Picture an antibody Fv, a paired heavy and light chain, resting on lactoylglutathione lyase (glyoxalase I) from Gammaproteobacteria, an enzyme that helps cells dispose of toxic methylglyoxal. Every structure here is computed, and every verdict on binding is drawn from those predicted structures, not from a measurement. Whether any of these designs binds in reality is unknown.

Target sequence: MITSLAHIGLRTQNIAAAREFYRSLGFEPQRHIEIEEARGTIVVQFMQIQGTVLELYQLPWQTDARAPQDSGIDHLAWQVADLPAAERWIISLGYPLVEGPCDHPAGCRYFMIAGPDGERVEFLQPLNR

Starting design, heavy chain then light chain: VH: QVQLVQSGAEVKKPGSSVKVSCKASGGSLRYYNISWVRQAPGQGLEWMGGIIISSGFTNYAQKFQGRVTITADESTSTAYMELSSLRSEDTAVYYCARRVFIPPLNVWKVVWGQGTMVTVSS VL: QSVLTQPPSVSGAPGQRVTISCTGGNSYNFGKNPVHWYQQLPGAAPKLLIYGNSVRTSGVPDRFSGSQSGTSASLAITGLQADDEADYYCQSFDAEQFATFFGGGTQLTVL

Residues are numbered sequentially along each chain, not by an antibody scheme. How does the starting design sit? Its modelled footprint covers two target helices, around residues 16–23 and 84–93, plus the loop at 94–96 and the strand region near 114–118. The third heavy loop reaches into the middle: heavy Phe101 packs against the target's Phe21, Tyr95, Gly115 and Pro116, and pairs backbone to backbone with Gly94. Heavy loops 1 and 2 lie along the second helix, near Ile91, Ser92 and Arg88. The light chain covers the first helix with loops 1 and 2, while its third loop meets Ser92 and Leu93.

In the first round, heavy Asn33→Asp is swapped in together with light Gly31→Arg and light Lys32→Arg. If this variant were made, would it lose grip on the target? Yes, its grip is predicted to loosen greatly, so the starting design remains the best design so far. In that design, the side chain of heavy Asn33 hydrogen-bonds to the backbone of the target's Ser92, light Lys32 uses its own backbone to hydrogen-bond Arg23, and light Gly31 only brushes Arg23. The variant settles into no dependable position, so its new contacts can't be read. One possible reason is that extra positive charge in light loop 1 repels the target's Arg23.

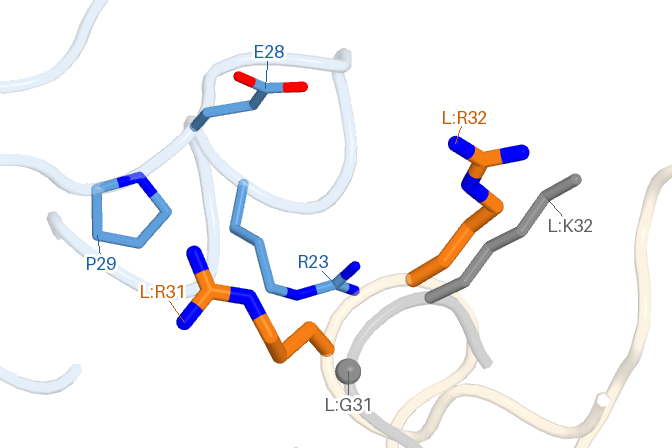
Light Lys32→Arg and Gly31→Arg laid onto the earlier design's pose, with old side chains gray, new ones orange, and the target's Arg23, Glu28 and Pro29 blue. The close-ups each come from a single predicted structure, whose polar contacts are dashed; the text counts only contacts that most of the models share.

The next round joins heavy Ser55→Arg, light Gly52→Ser and light Ala95→Tyr. If they were adopted, would they be worth keeping for binding purposes? No, predicted binding declines sharply, and the starting design still leads. There, heavy Ser55 in loop 2 packs on the target's Arg88, light Gly52 lightly touches Glu20, and light Ala95 nestles against Leu93. The model can't place the altered binder reliably. Setting an arginine against Arg88 puts like charges together, which may contribute, but the three swaps can't be separated.

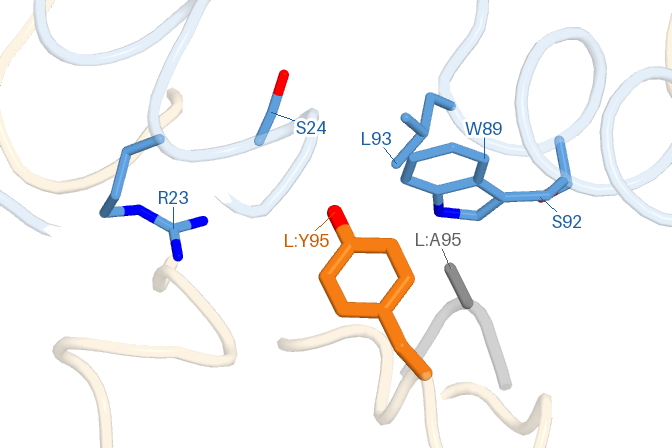
Light Ala95→Tyr beside the target's Arg23, Ser24, Trp89, Ser92 and Leu93.

Now take heavy Ser55→Gln, heavy Gly56→Asp and light Glu96→Phe. Should this set be avoided? No, it is predicted to improve binding, and all three swaps carry forward in the new best design so far. Heavy Ser55 had only packed on the target's Arg88. Gln55 keeps that packing, adds a hydrogen bond to Arg88, and bonds through its side chain to the backbone of Pro84. In light loop 3, Glu96 had no lasting contact, whereas Phe96 packs on Trp89. Heavy position 56 has no steady partner before or after. Elsewhere, heavy Phe57 now packs on Arg88, and the backbone of light Ala95 hydrogen-bonds to Ser92. A likely reason is that glutamine offers polar contacts without adding charge beside Arg88, though the gain belongs to the set.

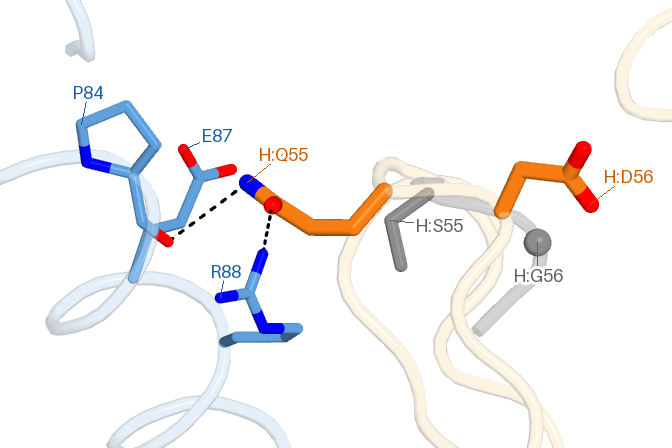
Heavy Ser55→Gln and Gly56→Asp beside the target's Pro84, Glu87 and Arg88.

Building on that design, consider heavy Asn33→Ala with heavy Asn106→Arg. Weaker or stronger: the binder with both? Weaker, by prediction, so neither is kept. Asn33 in the best design so far hydrogen-bonds through its side chain to the backbone of the target's Ile91; Ala33 merely grazes Ile91 and Ser92. In heavy loop 3, Asn106 has only faint contacts with Asn14, Ala17 and Pro116. Arg106 gains a good deal: packing on Pro116, a hydrogen bond to its backbone, and a salt bridge with Asp117. Perhaps the polar bond lost at position 33 outweighs those gains, since alanine's side chain can't form one.

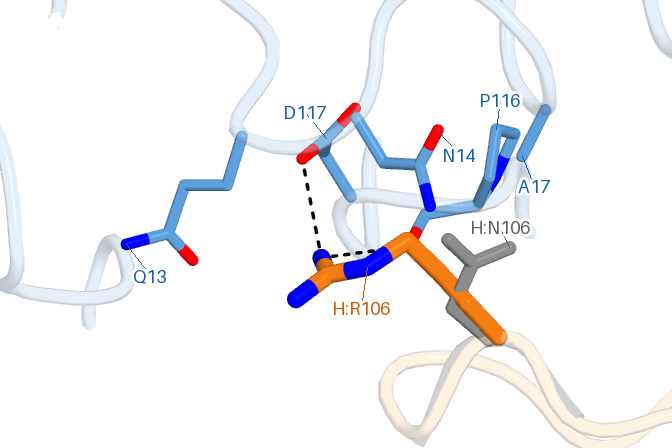
Heavy Asn106→Arg beside the target's Gln13, Asn14, Ala17, Pro116 and Asp117.

Turn to the light chain, with Gly31→Lys, Pro34→Met and Phe93→Ser. How would you characterise their effect on binding to the target? Unfavourable: predicted binding suffers badly, and the best design so far is unchanged. In it, light Pro34 packs on the target's Arg23, Phe93 packs on Ser92, and Gly31 hardly meets Arg23. The variant has no trustworthy placement to compare. Serine is far smaller than phenylalanine and lacks its aromatic ring, so lost packing at position 93 is a plausible factor among the three.

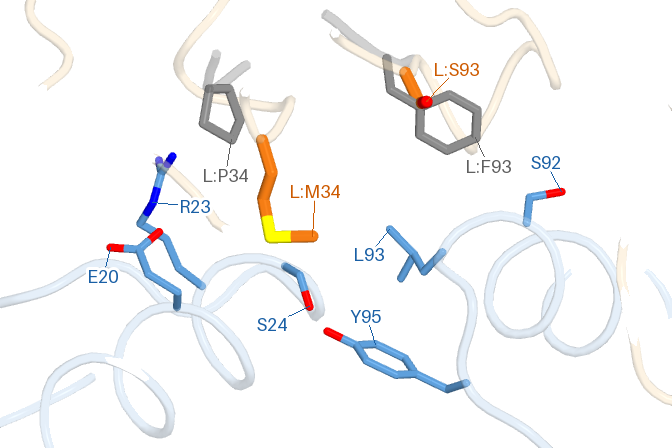
Light Pro34→Met and Phe93→Ser beside the target's Glu20, Arg23, Ser24, Ser92, Leu93 and Tyr95.

Another round brings heavy Ile52→Glu, light Tyr51→Lys and light Val55→Ile. If this variant were made, would it lose grip? Yes, its grip is expected to loosen greatly, and the best design so far holds its place. Heavy Ile52 had packed on the target's Arg88, Ile91 and Ser92; light Tyr51, a framework residue, on Glu20; and light Val55 on Ala16. None of the replacements can be judged by contact, because the predicted pose is unreliable. Glutamate is charged where isoleucine was greasy, a probable mismatch beside Ile91.

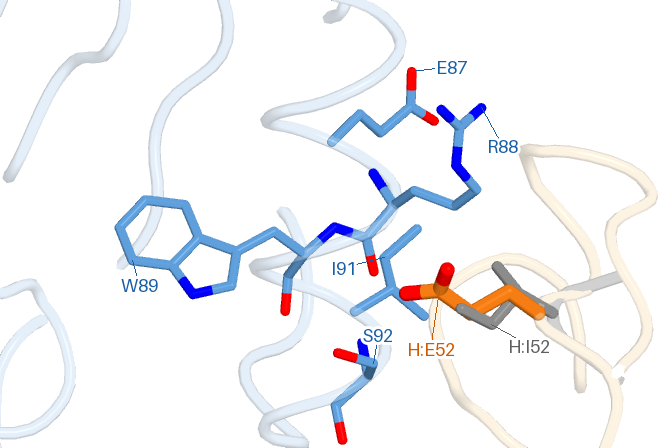
Heavy Ile52→Glu laid onto the earlier design's pose, with the target's Glu87, Arg88, Trp89, Ile91 and Ser92.

What about heavy Tyr32→Met, Asn33→Ala and Asn106→Arg together? If adopted, would they be worth keeping for binding purposes? Not especially; predicted binding barely changes, and the set is not carried forward. Position 32 only skims the target's Ile91, whether tyrosine or methionine. Ala33 packs on Ile91 but gives up the hydrogen bond Asn33 makes to that residue's backbone. Arg106 again bonds to the backbone of Pro116 and pairs with Asp117, this time also reaching Gln13. The same alanine and arginine without Met32 fared worse, so methionine may help in that setting, though its contacts don't show how.

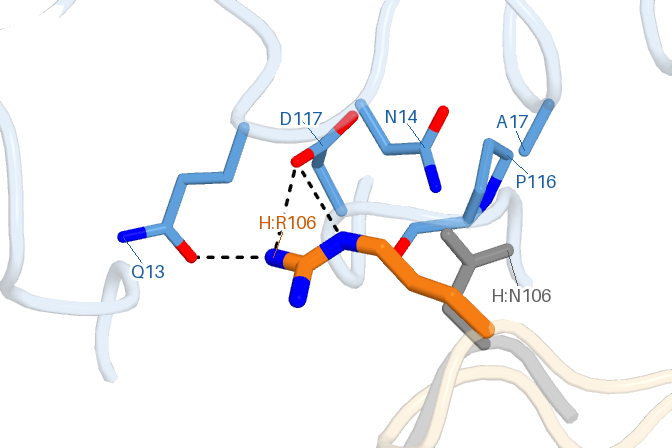
Heavy Asn106→Arg, from the set with Tyr32→Met and Asn33→Ala, beside the target's Gln13, Asn14, Ala17, Pro116 and Asp117.

Next come heavy Tyr32→Val, Ile52→Lys and Phe57→Asp. Should they be avoided? Yes, predicted binding drops steeply, and the best design so far stays put. Before the swaps, heavy Ile52 packs on the target's Arg88, Ile91 and Ser92, Phe57 packs on Arg88, and Tyr32 makes slight contact with Ile91. Afterwards the model finds no firm pose. Lysine at 52, like glutamate earlier, brings charge to a greasy contact, which may be part of the trouble.

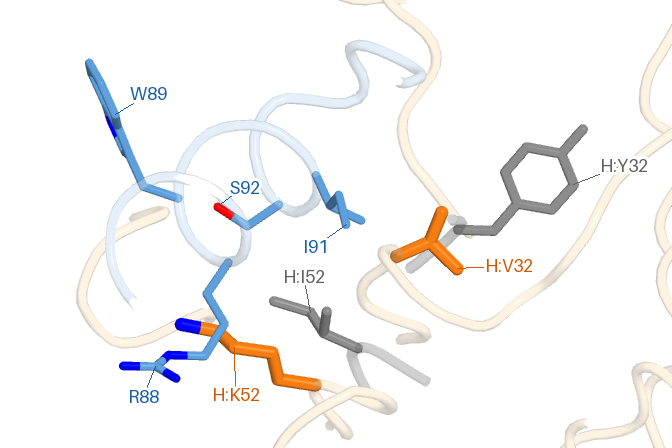
Heavy Ile52→Lys and Tyr32→Val laid onto the earlier design's pose, with the target's Arg88, Trp89, Ile91 and Ser92.

Heavy Asn106→Arg returns, now paired with heavy Trp108→Met. Weaker or stronger: the binder with this pair? Stronger, by prediction, and both swaps join the new best design so far. Arg106 packs on the target's Gln13, Asn14 and Pro116, hydrogen-bonds to Gln13 and to the backbone of Pro116, and forms a salt bridge with Asp117. Trp108 had packed on Leu93, Gly94 and Tyr95; Met108 keeps only Tyr95. Light Val55 also gains packing on Ala17 and Glu20. Arginine's positive charge suits Asp117, a reasonable explanation for part of the gain, though the pair was not split.

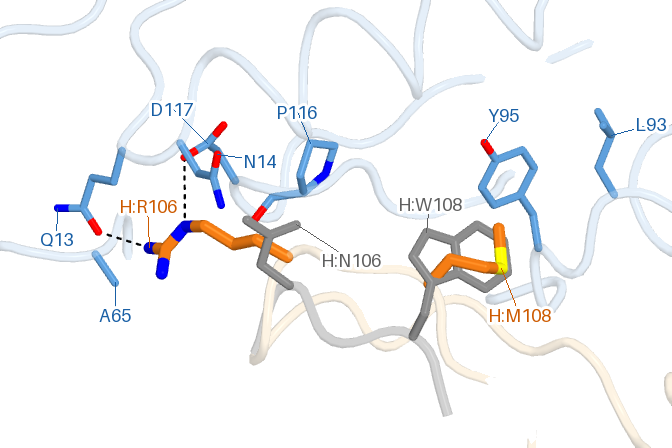
Heavy Asn106→Arg and Trp108→Met beside the target's Gln13, Asn14, Ala65, Leu93, Tyr95, Pro116 and Asp117.

Consider heavy Tyr32→Met with light Gly31→Glu and light Asn33→Leu. How would you characterise the effect on binding to the target? Favourable: binding is predicted to improve, and all three swaps are carried forward. Yet the contacts don't explain it. Met32 touches the target's Ile91 as lightly as Tyr32 did, and neither light-chain position has a steady partner before or after. Some contacts even disappear: heavy Ile52 no longer packs on Arg88, heavy Arg99 loses its bond to the backbone of Leu93, and heavy Arg106 loses its bond to Gln13.

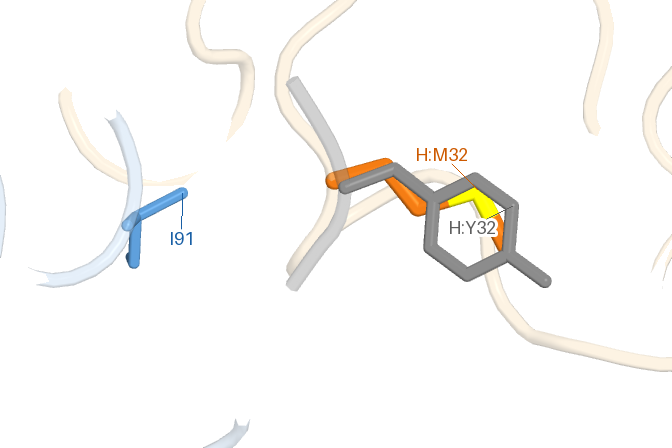
Heavy Tyr32→Met beside the target's Ile91.

Now try light Gly52→Arg and light Phe93→Tyr. If this variant were made, would it lose grip? Yes, its grip is predicted to weaken greatly, so the best design so far remains in place. Light Gly52 sits lightly by the target's Glu20, and Phe93 packs on Ser92. Arginine might look attractive beside an acidic residue, but the model yields no secure pose, and nothing separates its effect from that of tyrosine's added hydroxyl.

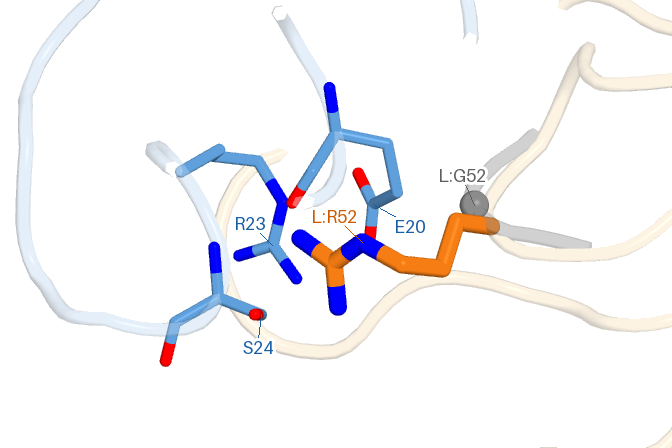
Light Gly52→Arg laid onto the earlier design's pose, with the target's Glu20, Arg23 and Ser24.

Two conservative-looking swaps follow: heavy Phe57→Leu and heavy Arg99→Lys. If adopted, would they be worth keeping for binding purposes? No, predicted binding declines sharply, and neither is kept. Leu57 still packs on the target's Arg88, as Phe57 did, and Lys99 grazes the same Ser92, Leu93 and Gly94 as Arg99. These contacts don't account for so large a fall. Leucine does lack phenylalanine's aromatic ring, but whether that matters here is uncertain.

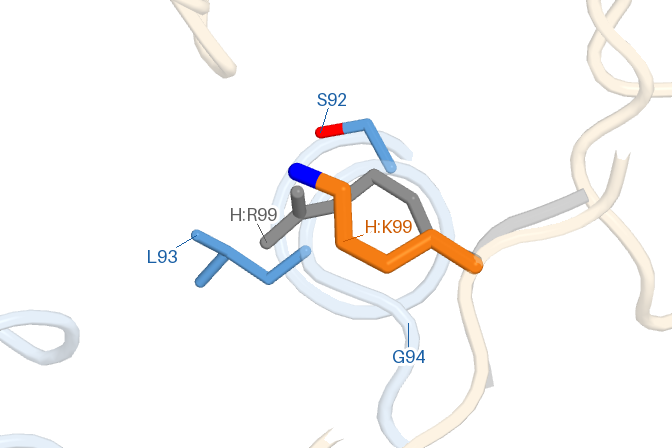
Heavy Arg99→Lys beside the target's Ser92, Leu93 and Gly94.

Take heavy Ser54→Lys, light Gly52→Leu and light Ala95→Pro. Should they be avoided? Yes, predicted binding drops heavily, and the best design so far stands. Heavy Ser54 only skirts the target's Glu87 and Ile91, and light Gly52 skirts Glu20. Light Ala95 does more, packing on Leu93 and hydrogen-bonding to Ser92 through its backbone. The variant has no dependable pose. Proline lacks the backbone N–H that other residues carry, which could disturb this spot, but the other swaps may matter too.

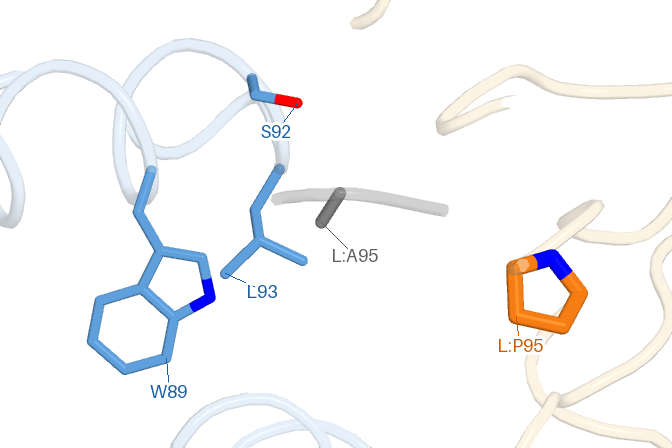
Light Ala95→Pro laid onto the earlier design's pose, with the target's Trp89, Ser92 and Leu93.

Finally, light Lys32→Arg, Ala95→Gly and Phe98→Trp go in together. Weaker or stronger: the binder with these three? Much weaker, by prediction, so none is adopted. Gly95 keeps the backbone hydrogen bond to the target's Ser92 but loses the packing on Leu93. Phe98 had packed on Ser92, while Trp98 finds no steady contact. Arg32 brushes Arg23 just as Lys32 did. Heavy Asn33 gains packing on Ile91 and heavy Ile52 on Arg88, without rescuing the result. Lost light-chain packing is the likeliest reason, since glycine has no side chain to replace alanine's methyl.

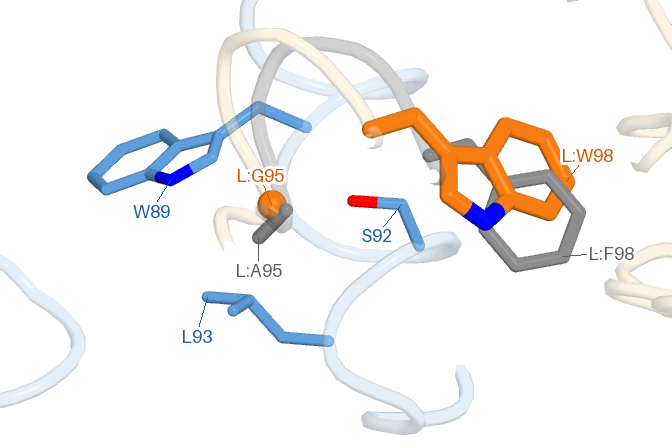
Light Ala95→Gly and Phe98→Trp beside the target's Trp89, Ser92 and Leu93.

The overall best is therefore the design carrying heavy Tyr32→Met, Ser55→Gln, Gly56→Asp, Asn106→Arg and Trp108→Met, with light Gly31→Glu, Asn33→Leu and Glu96→Phe. It is predicted to bind far better than the starting design.

Final design, heavy chain then light chain: VH: QVQLVQSGAEVKKPGSSVKVSCKASGGSLRYMNISWVRQAPGQGLEWMGGIIISQDFTNYAQKFQGRVTITADESTSTAYMELSSLRSEDTAVYYCARRVFIPPLRVMKVVWGQGTMVTVSS VL: QSVLTQPPSVSGAPGQRVTISCTGGNSYNFEKLPVHWYQQLPGAAPKLLIYGNSVRTSGVPDRFSGSQSGTSASLAITGLQADDEADYYCQSFDAFQFATFFGGGTQLTVL

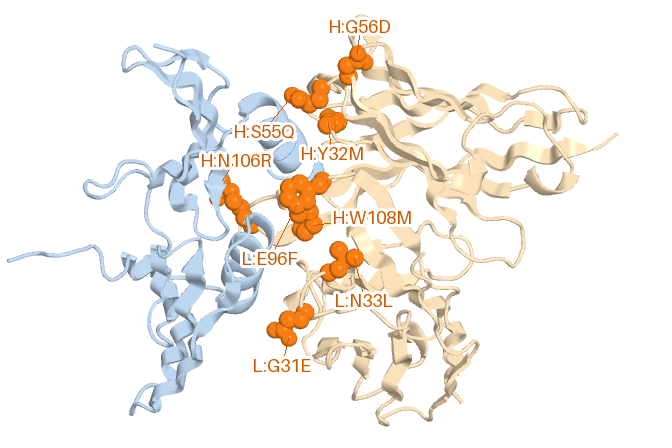
The whole final complex, with the target pale blue, the binder pale orange, and side chains that differ from the start shown as orange spheres.

So what does this target want from a binder? The predictions favor a greasy, uncharged residue at heavy 52, against the target's Ile91 and Ser92; both charged replacements came in sets that fell far behind. Beside Arg88, they favor neutral, polar glutamine at heavy 55 over arginine, and phenylalanine at heavy 57. Asparagine at heavy 33 looks worth keeping for its bond to the Ile91 backbone, though alanine was only tried in company. In heavy loop 3, Phe101 anchors the centre, and Arg106 suits the edge near Pro116. Its salt bridge with Asp117 appeared in several rounds, but packing is what stands out in the final model.

On the light chain, the predictions favor aromatic residues at 93, 96 and 98, and small alanine at 95, where tyrosine, proline and glycine all belonged to losing sets. Glycine at 52 also seems best left alone. Near the target's Arg23, added positive charge at light 31 is best avoided, while glutamate is tolerated. Most swaps were tested in groups, so treat these as leads to test one at a time, not settled rules.